The target is a Myb-like DNA-binding domain-containing protein from Spironucleus salmonicida, possibly a single domain of it.

Target sequence: MTRYWNPAEVETLRGAVLAETSPGGVNWEGVAGAVGSKTAKQCSVRFHNIEKFGDRPNARMQWSPLQDHLLLHIAMANGNAWAAVAGQLGVGVSVAKNRYYVLQRMARRDQPVLVLE

The binder is an antibody Fv, starting from these sequences: VH: EVQLQESGPSLVKPSQTLSLTCSVTGDSITFTLWSWIRKFPGNKLEYMGYIFFTGSTYYHPSLKSRISITRDTSKNQYYLQLNSVTTEDTATYYCASGVATVWGAGTTVTVSS VL: DIVLTQSPATLSVTPGDSVSLSCRASQSINSNLHWYQQKSHESPRLLIKYASTLESGIPSRFSGSGSGTDFTLSINSVETEDFGMYFCQQLQEDPVTFGGGTKLEIK

The site is mostly helical, centred on the target stretch from Pro65 to Ile74, with Gln88 on one side and Leu103, Met106 and Ala107 on the other. Numbering is sequential along each chain, and binder residues are marked heavy-chain or light-chain. All structures and outcomes here are model predictions, untested by experiment. Each variant is compared with the working design, the best so far, and a substitution is kept only if it ranks higher.

## Light-chain p.Asn32Leu

This CDR-L1 substitution comes out ahead in the prediction and is kept. Light-chain Asn32 hydrogen-bonds to target Gln88, whereas leucine lightly brushes Leu70, Ile74 and Gln88. A modest nonpolar side chain may suit this largely hydrophobic patch well enough to outweigh the lost bond.

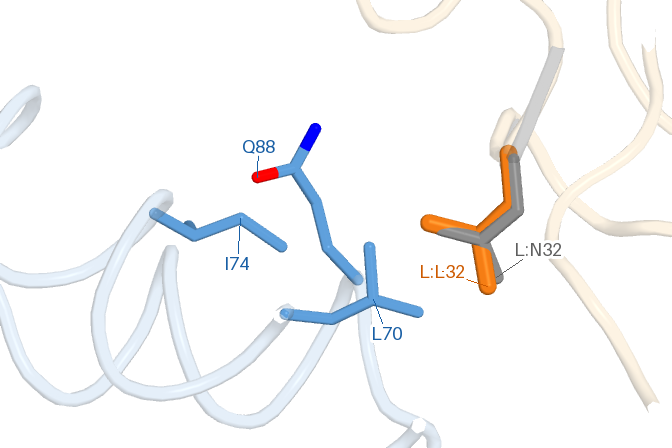
Light-chain p.Asn32Leu beside target Leu70, Ile74 and Gln88, with the old side chain gray, the new one orange and target residues blue. In every panel, a dashed line is a polar contact in that particular model; a bond that most other predictions lack is treated as absent in the text.

## Heavy-chain p.Thr32Trp

With tryptophan at this CDR-H1 position, predicted binding is stronger, and the variant becomes the working design. Threonine hydrogen-bonds to target His69 and touches Leu72; the indole spreads across His69, Leu72, His73 and Met76. Heavy-chain Leu33 gains a backbone hydrogen bond to His69, while heavy-chain Val99 loses contact with that histidine. Broader coverage of the helix probably explains the gain.

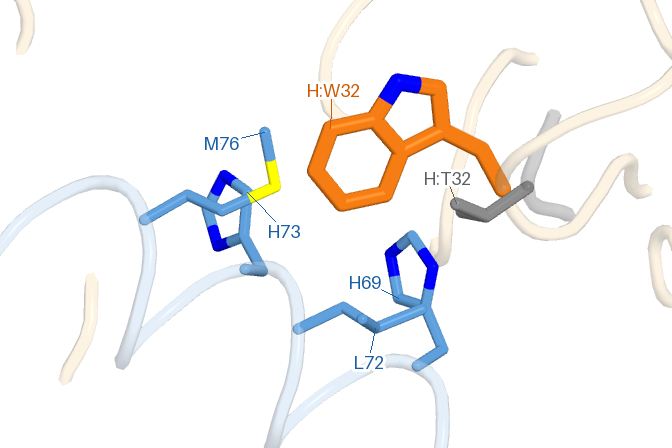
Heavy-chain p.Thr32Trp with target His69, Leu72, His73 and Met76.

## Light-chain p.Tyr50Thr

Threonine in this CDR-L2 position ranks far lower. The tyrosine lies against target Leu70, His73 and Ile74 and hydrogen-bonds to His73, while threonine only grazes Gln88. It keeps a hydroxyl but apparently lacks the reach and ring surface to engage the helix.

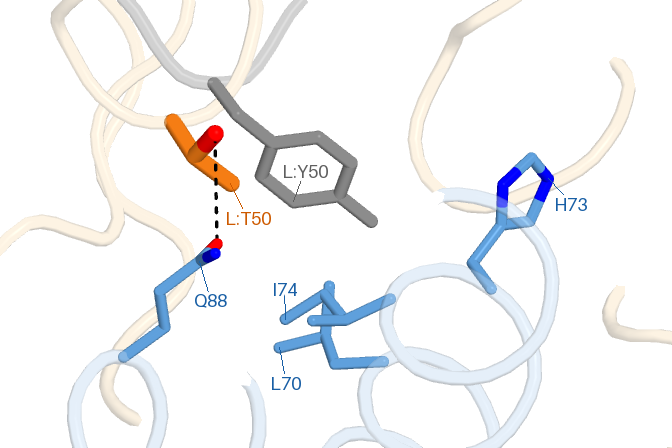
Light-chain p.Tyr50Thr with target Leu70, His73, Ile74 and Gln88.

## Heavy-chain p.Phe31Arg

The modelled interface deteriorates with arginine at this CDR-H1 position. Phenylalanine rests against target Leu72, Met76 and Ala107, a nonpolar cluster that arginine abandons for Leu114. The heavy-chain Leu33 bond to His69 and the heavy-chain Phe53 contact with Met106 also disappear. A charged side chain seems a poor match for this cluster.

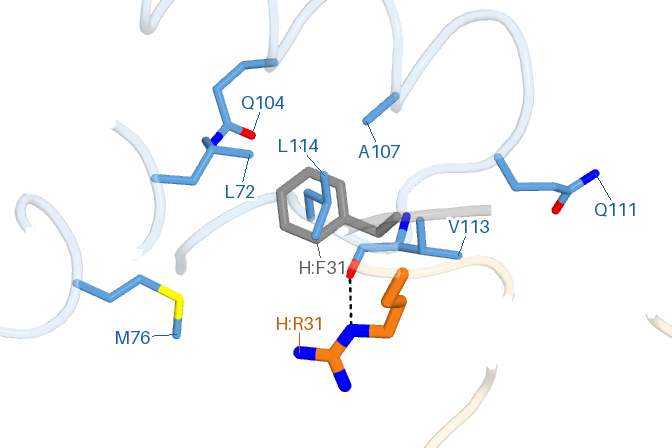
Heavy-chain p.Phe31Arg with target Leu72, Met76, Ala107 and Leu114.

## Heavy-chain p.Phe52Val

This CDR-H2 variant is predicted to bind much worse. The ring spans target Pro65, Asp68 and His69, but valine reaches only Pro65. Heavy-chain Phe31 loses Leu72 and Ala107, and heavy-chain Leu33 loses its bond to His69, although light-chain Leu32 settles closer to Leu70. The ring may therefore also help seat the neighbouring loop.

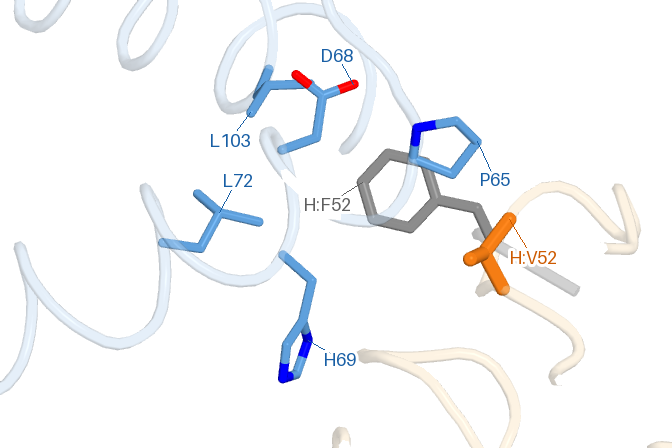
Heavy-chain p.Phe52Val with target Pro65, Asp68 and His69.

## Heavy-chain p.Phe52Lys

Lysine at the same position falls far behind in the prediction. No reliable binding arrangement emerges, so there are no new contacts to interpret. Although target Asp68 could in principle pair with lysine, both substitutions here suggest a need for the flat ring against Pro65 and His69.

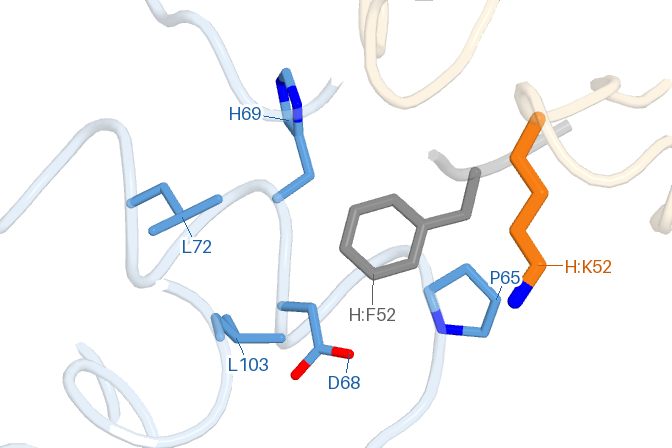
Heavy-chain p.Phe52Lys with target Pro65, Asp68 and His69.

## Heavy-chain p.Ser56Gly

Glycine at this CDR-H2 position leaves predicted binding essentially unchanged. Serine only skims target Pro65, and glycine makes no consistent contact, so that light touch seems dispensable.

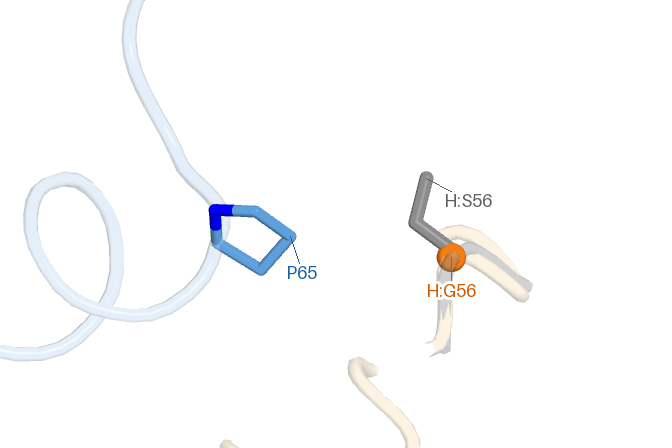
Heavy-chain p.Ser56Gly near target Pro65.

## Heavy-chain p.Thr30Trp

This CDR-H1 variant ranks about level with the working design. Threonine just reaches target Gln111, while tryptophan lies against Ala107, Gln111 and Pro112. The added surface brings no evident benefit, perhaps because it sits at the edge of the site.

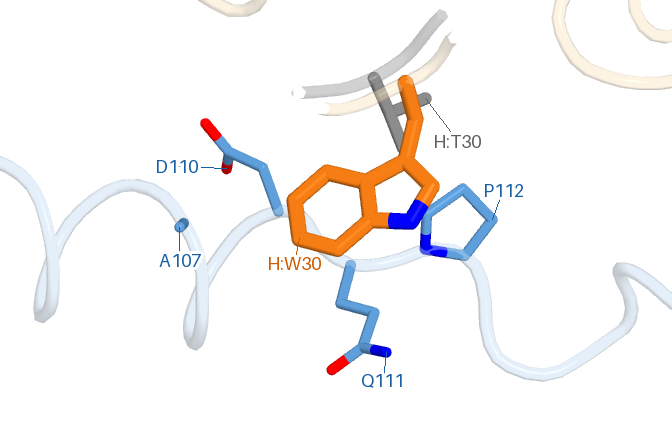
Heavy-chain p.Thr30Trp with target Ala107, Gln111 and Pro112.

## Light-chain p.Asp94Gln

Predicted binding is weaker with glutamine at this CDR-L3 position. Both side chains contact target Leu66. Glutamine is longer and uncharged, but the contacts do not explain the loss.

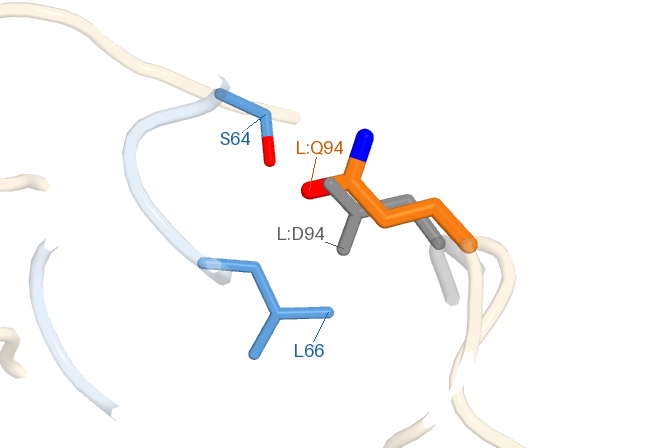
Light-chain p.Asp94Gln with target Ser64 and Leu66.

## Light-chain p.Leu32Tyr

Tyrosine at this CDR-L1 position ranks lower. Where leucine grazes target Leu70 and Gln88, tyrosine presses against Leu70 and Leu89 and hydrogen-bonds to the Gln88 backbone. However, heavy-chain Tyr50 and Val99 both lose their packing against Leu66. The larger ring may shift the binder, gaining local contact at the expense of the fit elsewhere.

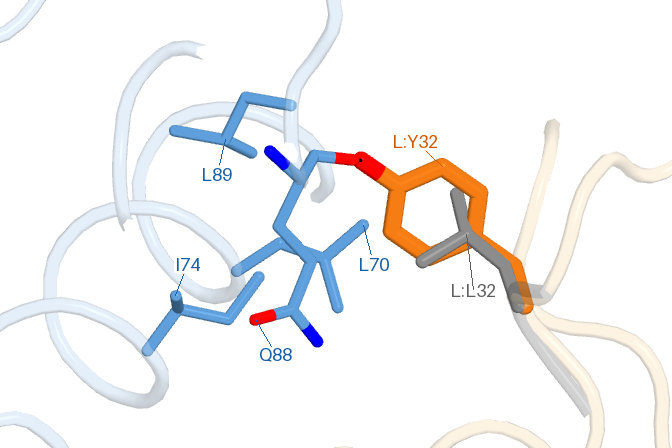
Light-chain p.Leu32Tyr with target Leu70, Gln88 and Leu89, the old binder overlaid on the new pose.

## Light-chain p.Glu93Gln

The prediction hardly moves with this CDR-L3 substitution. Glutamate and glutamine both make only glancing contact with target Leu66, suggesting that the charge here matters little.

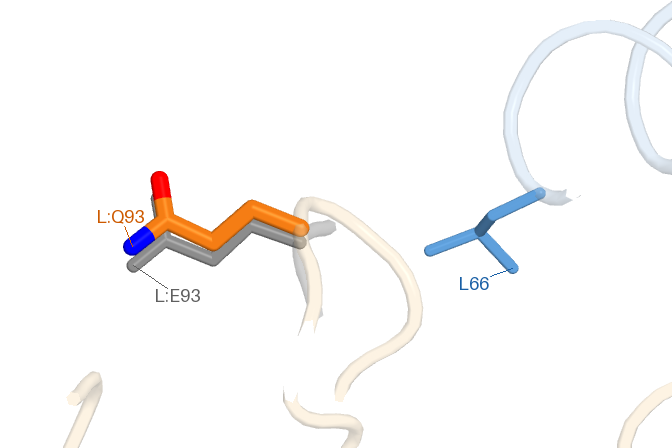
Light-chain p.Glu93Gln near target Leu66.

## Heavy-chain p.Leu33Val

This CDR-H1 variant comes out behind in the prediction. Both residues lie against target His69 and hydrogen-bond to it through their backbone, so the contacts offer no clear reason. Shorter, beta-branched valine may fill the space less well.

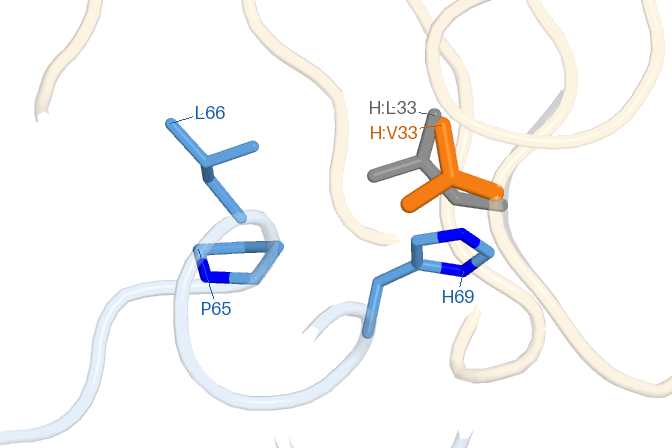
Heavy-chain p.Leu33Val with target Pro65, Leu66 and His69.

## Heavy-chain p.Val99Pro

Proline in CDR-H3 is predicted to bind about as well as valine. It retains the contact with target Leu66 and adds His69. Either compact nonpolar residue appears adequate here.

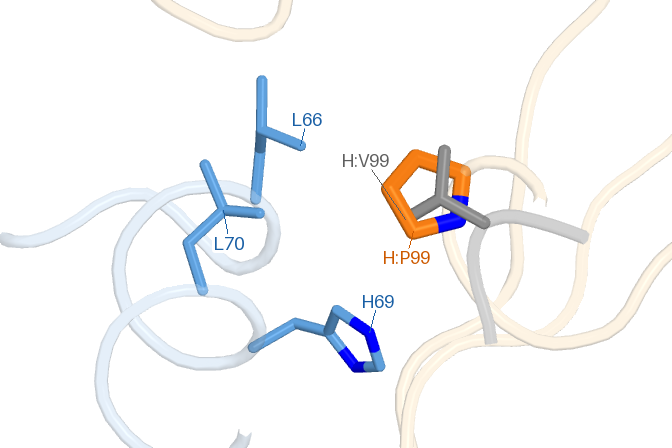
Heavy-chain p.Val99Pro with target Leu66, His69 and Leu70.

## Light-chain p.Asp94Ser

With serine at this CDR-L3 position, the variant is predicted to bind worse. Aspartate sits against target Leu66, which serine scarcely reaches. Since glutamine keeps that contact and also ranks lower, packing alone cannot explain both results. Aspartate's charge or shape may matter, though no charged partner is evident.

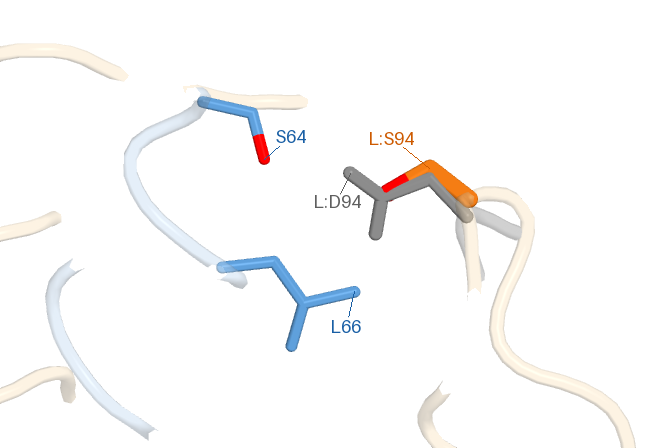
Light-chain p.Asp94Ser with target Ser64 and Leu66.

## Light-chain p.Asn30Leu

The modelled interface improves with leucine at this CDR-L1 position, and the substitution joins the working design. Asparagine has no consistent target partner, whereas leucine meets target Leu89. The gain probably comes from adding a hydrophobic contact while the others stay in place.

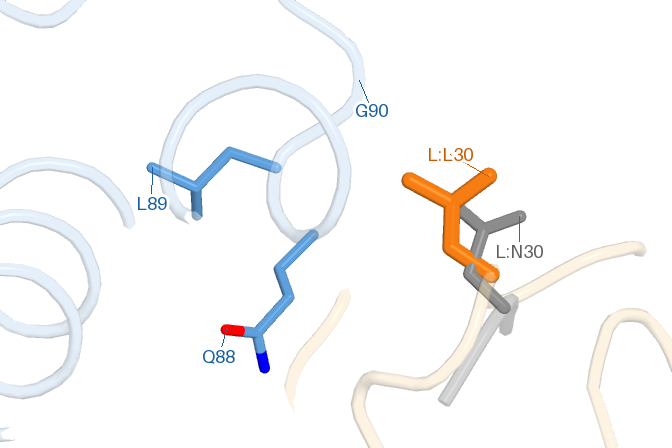
Light-chain p.Asn30Leu with target Gln88, Leu89 and Gly90.

## Heavy-chain p.Thr101Asp

This CDR-H3 substitution makes little difference to the ranking. Threonine brushes target His73 and aspartate hydrogen-bonds to it, but heavy-chain Val99 loses Leu66. The two changes may cancel, or the cost of stripping water from the carboxylate may offset the bond.

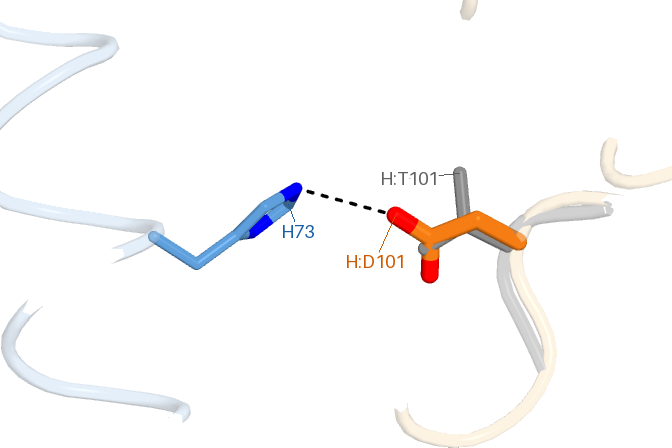
Heavy-chain p.Thr101Asp with target His73.

## Heavy-chain p.Phe53Tyr

Adding a hydroxyl to this CDR-H2 ring weakens predicted binding. Phenylalanine lies against target Met106 and Ala107, while tyrosine only grazes Leu72 and Leu103. Heavy-chain Phe31 loses Leu72 and Met76, and heavy-chain Leu33 loses its bond to His69. The polar tip probably fits poorly in these nonpolar surroundings and unsettles its neighbours.

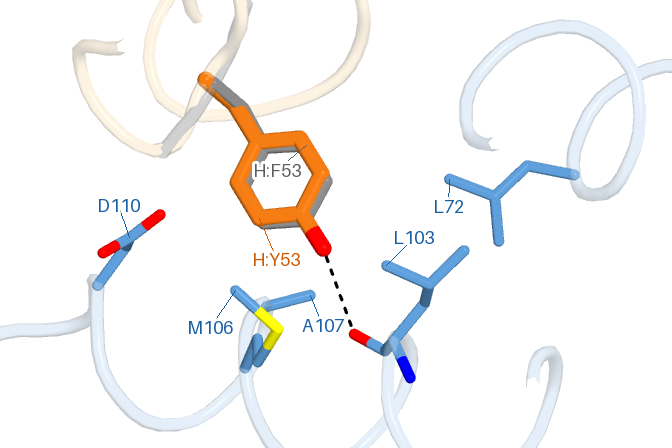
Heavy-chain p.Phe53Tyr with target Leu72, Leu103, Met106 and Ala107.

## Heavy-chain p.Ser56Lys

Lysine at this CDR-H2 position comes out about even in the prediction. It makes fuller contact with target Pro65 than serine does, but as with glycine, the position seems to have little influence.

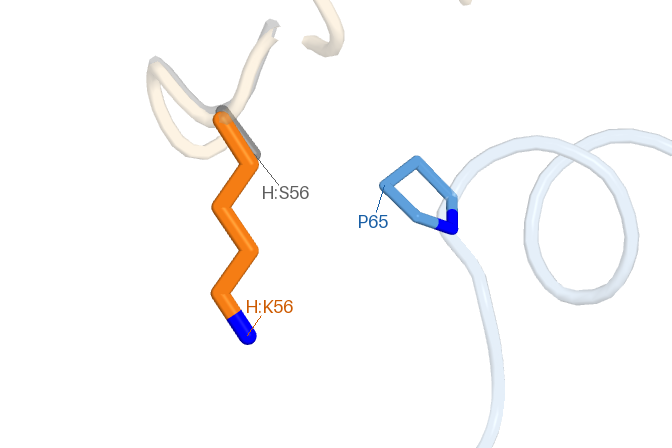
Heavy-chain p.Ser56Lys near target Pro65.

## The resulting design

The best design overall carries heavy-chain p.Thr32Trp and light-chain p.Asn30Leu/p.Asn32Leu. It ranks far higher than the starting design, and its interface is predicted with confidence.

Final sequences: VH: EVQLQESGPSLVKPSQTLSLTCSVTGDSITFWLWSWIRKFPGNKLEYMGYIFFTGSTYYHPSLKSRISITRDTSKNQYYLQLNSVTTEDTATYYCASGVATVWGAGTTVTVSS VL: DIVLTQSPATLSVTPGDSVSLSCRASQSILSLLHWYQQKSHESPRLLIKYASTLESGIPSRFSGSGSGTDFTLSINSVETEDFGMYFCQQLQEDPVTFGGGTKLEIK

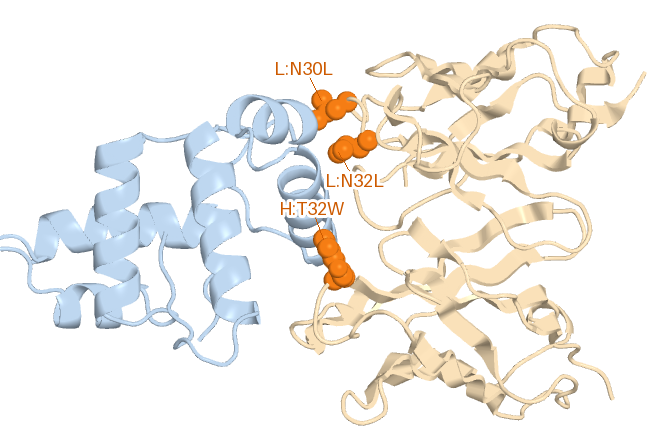
The final complex, with the target pale blue, the binder pale orange and side chains that differ from the start as orange spheres.

## What the target wants from a binder

The predictions favor aromatic rings along the target helix from Pro65 to Met76. Heavy-chain Phe52 covers Pro65, Asp68 and His69, and light-chain Tyr50 covers Leu70, His73 and Ile74, with a hydrogen bond to His73. Replacing these brings the largest predicted losses. Heavy-chain Trp32 extends the coverage to Met76, while heavy-chain Phe31 and Phe53 supply nonpolar rings for the patch formed by Leu72, Met76, Met106 and Ala107.

Around these, the predictions favor leucine at light-chain 30 beside target Leu89, at light-chain 32 near Leu70, and at heavy-chain 33 against His69. Light-chain 94, beside Leu66, prefers aspartate to glutamine or serine, for unclear reasons. Heavy-chain 30, 56, 99 and 101 and light-chain 93 tolerate the substitutions tried without gaining from them.

The changes to avoid, on these predictions, are shrinking the central rings, putting charge or a hydroxyl in place of the heavy-chain phenylalanines' nonpolar surface, and enlarging light-chain 32 to tyrosine. Extra contacts and hydrogen bonds do not reliably raise the ranking, especially when packing against target Leu66 is lost in exchange.